# Tuning a nanobody against a helix-turn-helix regulator

The target was a helix-turn-helix transcriptional regulator from Corynebacterium.

Target sequence: MSDTFNALLRAQTEKDPAFAEVYERELKRIQTYDRIVNTIEEHRENLGLTKKRMAQDSGIPYSSVRRLLTSSGREVNPTVGTLADLAASVNLRLTLEPDAERLETHS

Starting nanobody, numbered sequentially along the chain: QVQLQESGGGLVQAGGSLRLSCAASGYTGDFFIMGWYRQAPGKEREFVAAIFVSGVTYYADSVKGRFTISRDNAKNTVYLQMNSLKPEDTAVYYCAALKLGKRPTGYWGQGTQVTVSS

Folding the sequences together gives this model.
């Protein structure tokens, strides 16, 4: 069953704290990538830009733009420069924000 | 349709080595995590090793230092190099993968037999 592996991974995070730490860090990393890419894609759609026009405006190859903006294309780990160029093409900039959860823990 | 195909199993003497491969077909994206489980007769399937899309690895204590997991993301293929094999490593080895997305989905291979003779 396809869900059996997902269930085994969850059970392992409950019984092995070292695995849980690695798993959650890796998941948070990919979720951050997905949020960045999805935000860029939403702005592209809102501006009515094609992916082809975005590639022209950013200087990034069209095939790369297509891969980066689909969920199936996460095989690529783009540079910060590439993400910055994509973001700029849809009037976004990359910034860092304080992690409110960690600030609430202790200061 | 996503399918995982294991290969490289067989019979080997204790102290020997084997290299398992697992190739994914029917999916062109990256799996968040790929890994290996094993099951000996009459026992539950147990974790062996995993590799994340980032290249980070994690191993069961029983195989640390003897087994190495690696991944070719371009081909969606994972490998398990097994050195210093022991009779206790005898099992069917199953490849597994998890893709993320709107509906996270896990997949299993059919398994490949590894037999380590004493």
């Amino acid at each position: 069953m396809s869900d059996t592996f997902n269930a085994l991974l969850r059970a392992q995070t409950e019984k092995d704290p070292a695995f849980a730490e690695v798993y959650e860090r890796e998941l948070k990393r990919i979720q951050t990538y997905d949020r960045i890419v999805n935000t860029i894609e939403e702005h592209r759609e809102n501006l009515g830009l094609t992916k082809k026009r975005m590639a022209q405006d950013s200087g990034i190859p069209y095939s790369s733009v297509r891969r980066l903006l689909t969920s199936s294309g996460r095989e690529v780990n783009p540079t910060v420069g590439t993400l910055a160029d994509l973001a700029a093409s849809v009037n976004l900039r990359l910034t860092l924000e304080p992690d409110a959860e960690r600030l609430e823990t202790h200061s | 349709q996503v399918q995982l195909q294991e290969s490289g199993g067989g019979l080997v003497q204790a102290g020997g080595s084997l290299r398992l491969s697992c190739a994914a077909s029917g999916y062109t994206g990256d799996f968040f995590i790929m890994g290996w489980y094993r099951q000996a007769p009459g026992k539950e399937r147990e974790f062996v090793a995993a590799i994340f899309v980032s290249g980070v690895t994690y191993y069961a204590d029983s195989v640390k230092g003897r087994f190495t997991i690696s991944r070719d993301n371009a081909k969606n293929t994972v490998y398990l190099q097994m050195n210093s094999l022991k009779p206790e490593d005898t099992a069917v080895y199953y490849c597994a993968a998890l893709k993320l997305g709107k509906r996270p989905t896990g997949y299993w291979g059919q398994g490949t037999q590894v037999t380590v003779s004493s």

Nothing here was tested in the lab: the structures and all effects on binding are a model's predictions.

## Mutant 1: I33T/F52L

I33T/F52L was predicted to bind more weakly than the starting nanobody, which remained the template. In CDR1, threonine kept the contacts that I33 had made with the target's F5 and L9, though it offered these hydrophobic residues a more polar surface. In CDR2, F52 had rested against the target's V22, Y23 and E26, and the smaller leucine no longer reached V22. The nanobody's Y58 also shifted toward the target's Q12, giving up its hydrogen bond to the F19 backbone. Either substitution could have weakened the packing.

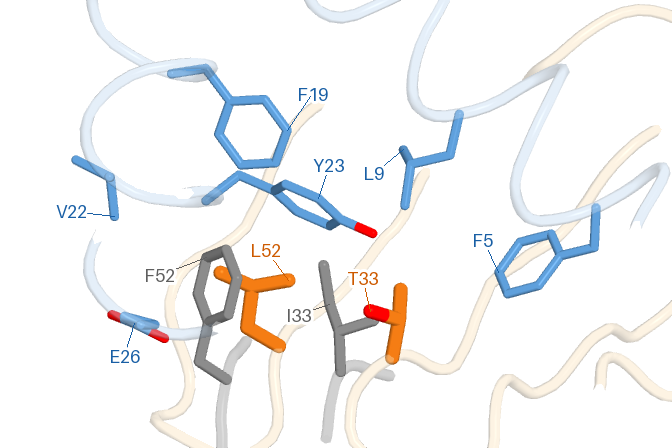
F52L and I33T near the target's F5, L9, V22 and Y23, with old side chains in gray, new ones in orange and target residues in blue. Throughout, dashed lines are the polar contacts of just the one model drawn; the discussion ignores those that don't recur across predictions.

## Mutant 2: V56K/G106R

V56K/G106R was expected to reduce affinity sharply, and was dropped. V56 in CDR2 had lain against the target's E26, while G106 in CDR3 had shared a backbone hydrogen bond with the target's S2. The model could not place the mutant reliably, so its contacts are unknown. Two long, positively charged side chains may have been hard to fit where small ones had been.

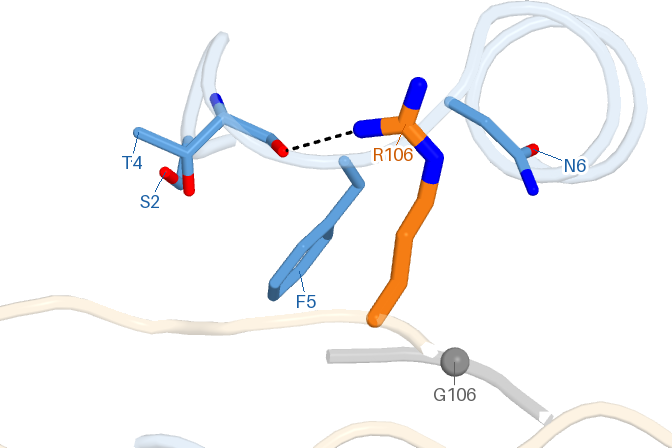
G106R with the target's S2, T4, F5 and N6.

## Mutant 3: D30N/F52R/G106A

Predicted binding was greatly reduced for D30N/F52R/G106A, again with no trustworthy binding mode, and the template stayed. D30 in CDR1 had only grazed the target's S72, R74 and E75. F52R seems the likeliest problem, since it put a charge where a ring had covered the target's V22 and Y23. Alanine at 106 could also have disturbed the backbone bond to the target's S2.

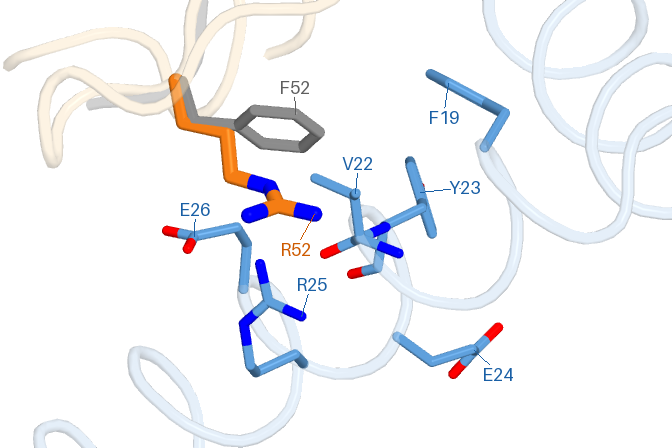
F52R, overlaid on the template's pose, near the target's V22, Y23 and E26.

## Mutant 4: D30G/I33Y/G106D

D30G/I33Y/G106D was expected to enhance affinity and became the new template. Where isoleucine had touched the target's F5 and L9, the larger Y33 met F5, F19 and Y23, an aromatic cluster well suited to another ring. D106 hydrogen-bonded to both the backbone and the side chain of the target's S2, as a carboxylate readily can, and packed against S2 and F5. G30, like the aspartate before it, made little contact. Positions 33 and 106 plausibly supplied the gain, although none of the three substitutions was tried alone.

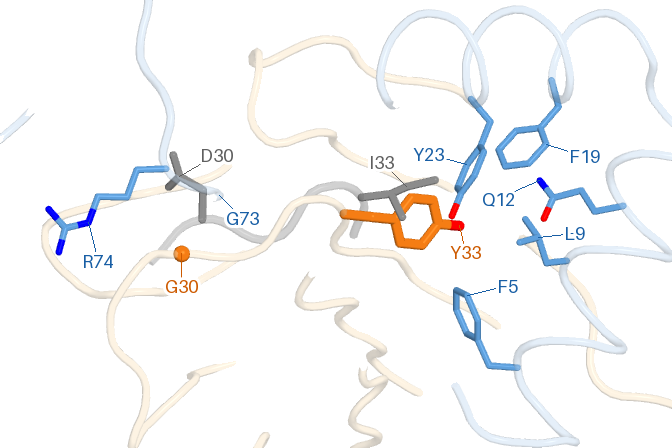
I33Y and D30G with the target's F5, F19, Y23, G73 and R74.

## Mutant 5: Y33R/S54A

Y33R/S54A was predicted to bind far more weakly than the template and was discarded. Arginine withdrew from the target's aromatic cluster, only brushing Y23. In CDR2, alanine lacked the hydroxyl with which S54 had hydrogen-bonded to the target's E26. The nanobody's D106, though unchanged, also lost its bonds to the target's S2, suggesting that the disruption spread beyond the mutated sites.

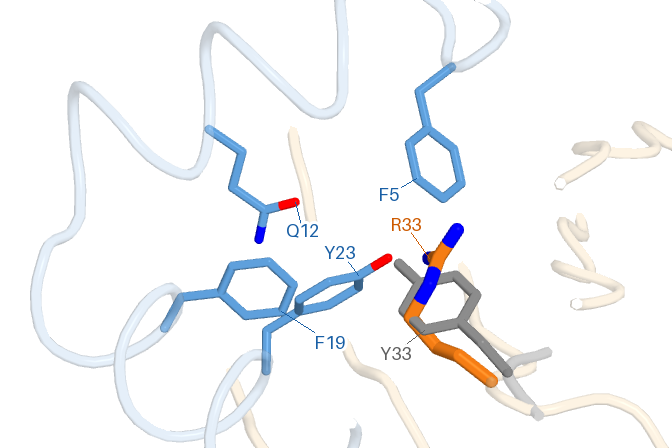
Y33R with the target's F5, Q12, F19 and Y23.

## Mutant 6: F32I/V53Y/D106R

F32I/V53Y/D106R was expected to hurt binding badly, so the template was kept. F32 in CDR1 had spanned the target's Y23, E26, L27 and I30, whereas isoleucine reached only I30. In CDR2, Y53 retained valine's contacts with the target's G73 and R74 and added I30. R106 exchanged the hydrogen bonds to the target's S2 for one to N6. The new contacts apparently could not replace a broad aromatic face along the helix and the hold on the N-terminus.

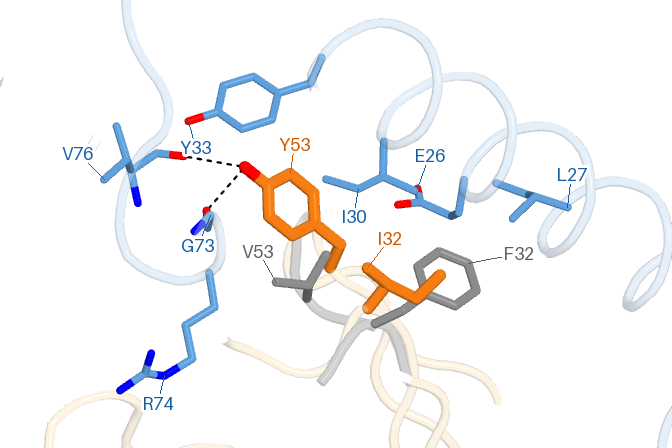
V53Y and F32I with the target's E26, L27, I30, G73 and R74.

## Mutant 7: G30D/V53K/Y58S

For G30D/V53K/Y58S, predicted binding was reduced, and the mutant was set aside. The restored aspartate formed a salt bridge with the target's R74, while K53 moved away from G73 and R74 to lie on I30. The clearest loss was in CDR2. Y58 had packed against the target's D16, A18, F19 and V22, with hydrogen bonds to D16 and the F19 backbone. Serine kept only a contact with F19, probably because it was too short to do more.

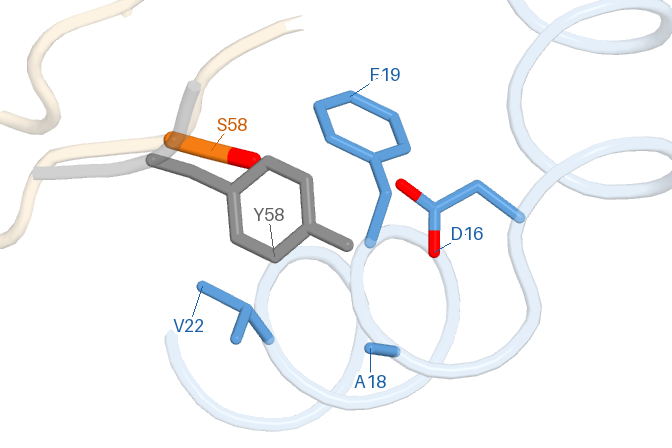
Y58S with the target's D16, A18, F19 and V22.

## Mutant 8: G29V/L98F/D106N

G29V/L98F/D106N was predicted to bind more weakly and was not carried forward. In CDR1, G29's backbone hydrogen bond with the target's R74 gave way to valine packing on S72. In CDR3, F98 kept leucine's contact with the target's F5 but lost M1, and the nanobody's P104 lost its backbone bond to M1. N106 no longer bonded to the target's S2. Asparagine is nearly the same shape as aspartate, so the charge may matter here, although the other substitutions could also have loosened the target's N-terminus.

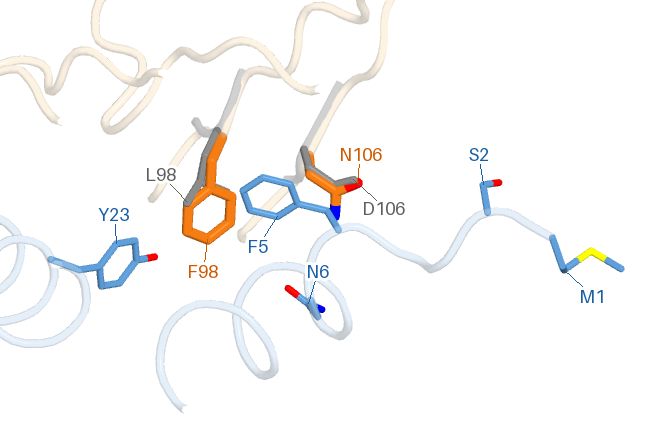
D106N and L98F with the target's M1, S2 and F5.

## Mutant 9: Y33L/Y58N

Y33L/Y58N was expected to cause a large drop in affinity, leaving the template in place. L33 still packed on the target's F5 and Y23, but touched L9 instead of F19. N58 retained only a contact with the target's F19, without tyrosine's hydrogen bonds. The nanobody's L98 and P104 also let go of the target's M1. Smaller side chains at both sites presumably left too much of the surface around F19 uncovered.

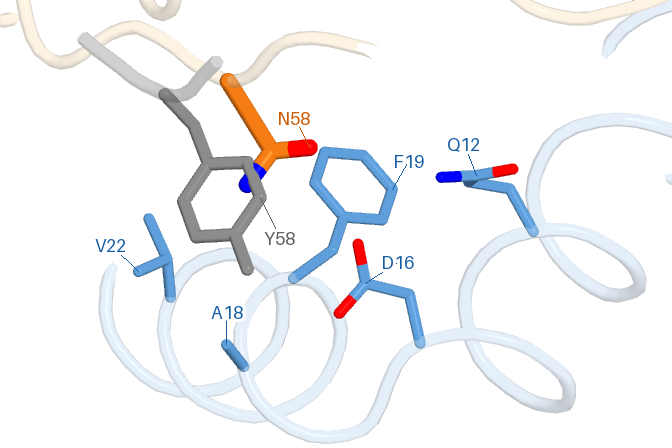
Y58N with the target's Q12, D16, A18, F19 and V22.

## Mutant 10: V56H/Y58K

With V56H/Y58K, predicted binding was reduced, and the template stood. H56 packed on the target's V22 instead of E26. K58 lay against the target's F19 and V22 but formed no salt bridge with nearby D16. Lysine's aliphatic stem seemed to replace some of tyrosine's packing, but none of its hydrogen bonding.

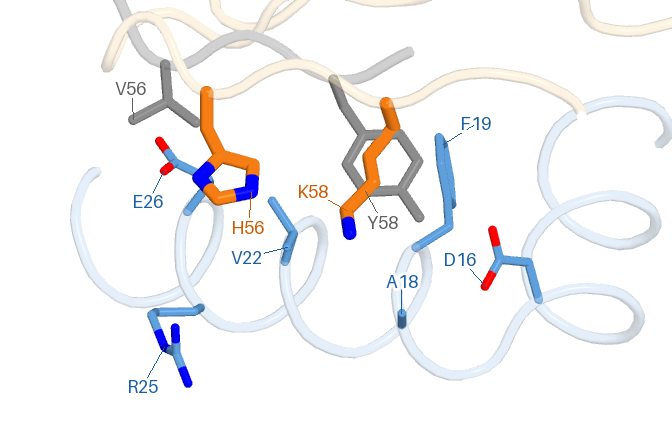
Y58K and V56H with the target's D16, F19, V22 and E26.

## Mutant 11: G29R/P104H

G29R/P104H left predicted binding essentially unchanged and was not adopted. R29 lost glycine's backbone bond to the target's R74 and only skimmed T70, S72 and E75. In CDR3, H104 preserved proline's backbone bond with the target's M1 and added packing against it. Either both sites were tolerant, or a small loss and a small gain cancelled.

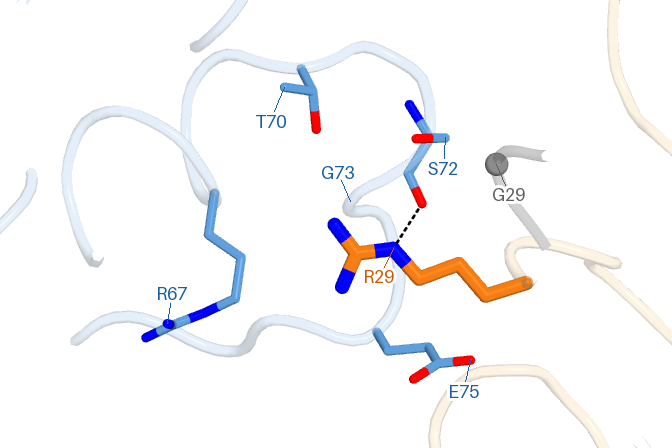
G29R near the target's T70, S72 and E75, with the template overlaid on the mutant's pose.

## Mutant 12: G29F/L98V/L100M

G29F/L98V/L100M was predicted to bind about as tightly as the template, which was retained. F29 packed on the target's T70 and R74 in place of the backbone bond. In CDR3, V98 kept leucine's contacts with the target's M1 and F5, and M100 extended from L27 to I30. The nanobody's Y33 lost touch with the target's F19. The two CDR3 substitutions preserved hydrophobic character, which may explain why they were tolerated.

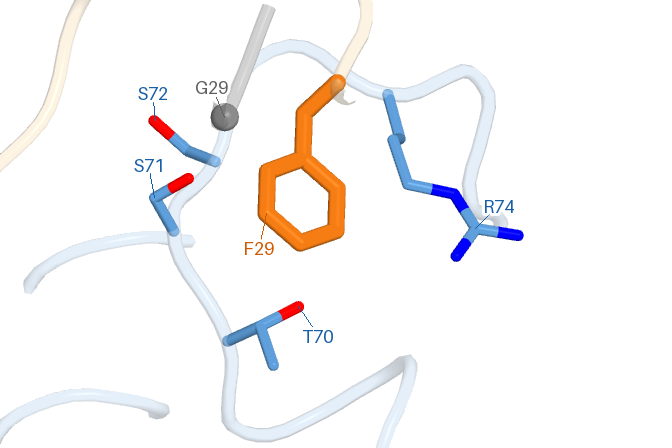
G29F with the target's T70, S71, S72 and R74.

## Mutant 13: F52D/Y58W

F52D/Y58W was expected to reduce affinity severely and was rejected. No dependable complex emerged, so any explanation rests on the template. Aspartate would remove F52's packing on the target's V22 and Y23 and put a negative charge beside E26. Tryptophan at 58 is aromatic, but it is bulkier than tyrosine and lacks its hydroxyl.

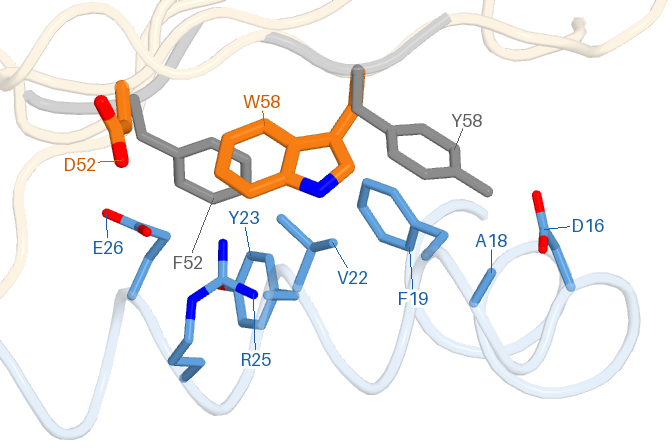
Y58W and F52D, overlaid on the template's pose, near the target's D16, F19, V22, Y23 and E26.

## Mutant 14: K99N/L100V

K99N/L100V was predicted to bind more tightly and took over as the template. In CDR3, K99 had made no stable contact, whereas asparagine hydrogen-bonded to the target's R74. V100 kept leucine's packing on the target's L27 and bonded to R74 through its backbone. In CDR1, the backbones of T28 and G30 gained bonds to the target's S72 and R74, respectively. Replacing a positive charge with a neutral hydrogen-bond acceptor may have let that arginine settle against the nanobody.

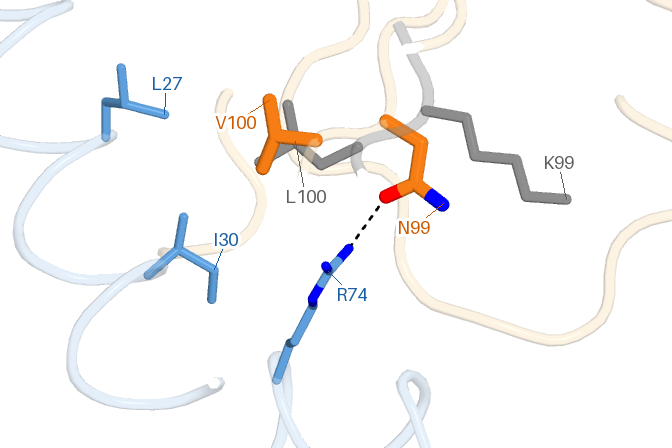
L100V and K99N with the target's L27, I30 and R74.

## Mutant 15: T28N/M34R

Predicted binding was improved by T28N/M34R, and both CDR1 substitutions entered the template. N28 lost threonine's backbone bond to the target's S72, and neither methionine nor arginine at 34 made lasting contact, so their own contacts do not explain the result. Nearby, however, the nanobody's Y27 and G29 gained hydrogen bonds to the target's S71, and G30 gained one to E75. The substitutions may have acted indirectly by repositioning the loop.

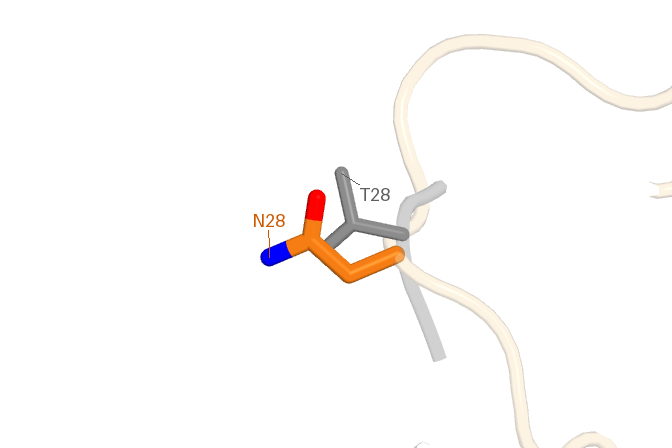
T28N, with no target residue close enough to be drawn.

## Mutant 16: Y58R/P104L

Y58R/P104L was predicted to bind much more weakly and was not kept. R58 formed a salt bridge with the target's D16 and packed on A18 and F19, but lost V22 and the bond to the F19 backbone. L104 kept the backbone bond with the target's M1 and added packing on M1 and L27, while the nanobody's V100 lost L27. CDR1 also gave up its backbone bonds to the target's S71 and E75. The salt bridge apparently could not offset these losses.

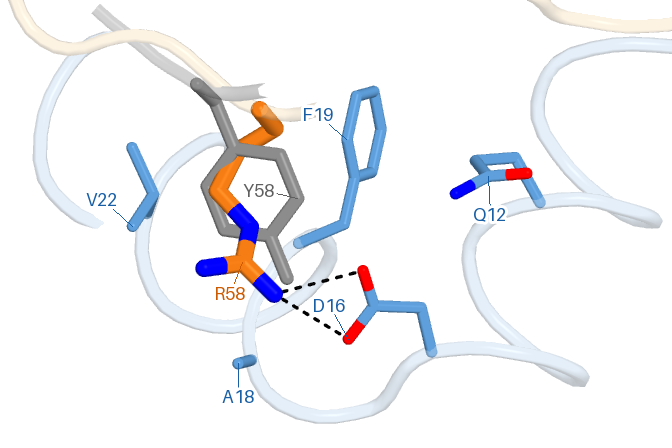
Y58R with the target's Q12, D16, A18, F19 and V22.

## The resulting design

Mutant 15 was the best overall, carrying T28N/D30G/I33Y/M34R/K99N/L100V/G106D. It was predicted to bind much more tightly than the starting nanobody, with a confidently modelled interface.

Final sequence: QVQLQESGGGLVQAGGSLRLSCAASGYNGGFFYRGWYRQAPGKEREFVAAIFVSGVTYYADSVKGRFTISRDNAKNTVYLQMNSLKPEDTAVYYCAALNVGKRPTDYWGQGTQVTVSS

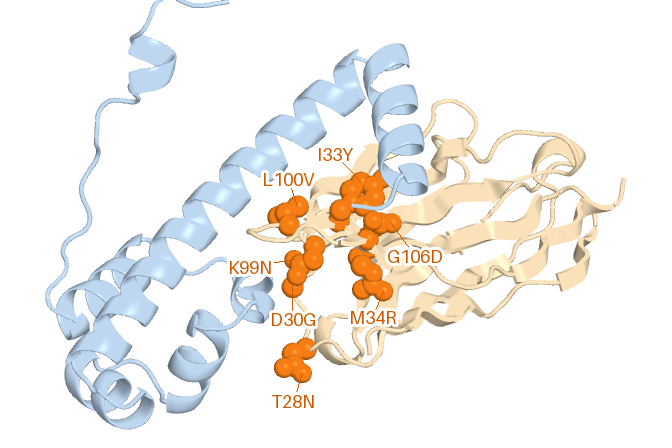
The final complex, with the target in pale blue, the nanobody in pale orange and side chains that differ from the start as orange spheres.

## What this target wants from a binder

The predictions favor an aromatic core on the binder: F32 along the target's Y23, L27 and I30, Y33 against F5, F19 and Y23, and F52 over V22 and Y23. They also favor tyrosine at 58, which both packs around the target's F19 and hydrogen-bonds to D16. Framework residues Y37, R45, F47 and W108 complete the packing on the target's F5, L8, Q12 and F19.

Around that core, they favor well-placed hydrogen bonds: D106 to the target's S2, S54 to E26, neutral N99 to R74, and the CDR1 backbone to S71, R74 and E75. Aliphatic side chains suit binder positions 98 and 100, while 29 and 104 each accepted a very different residue in at least one mutant.

The predictions argue against shrinking or charging the core aromatics, replacing Y58 even for a salt bridge, and putting arginine at 106. Because every mutant combined substitutions, these preferences are inferred from patterns and do not isolate the effect of any single residue.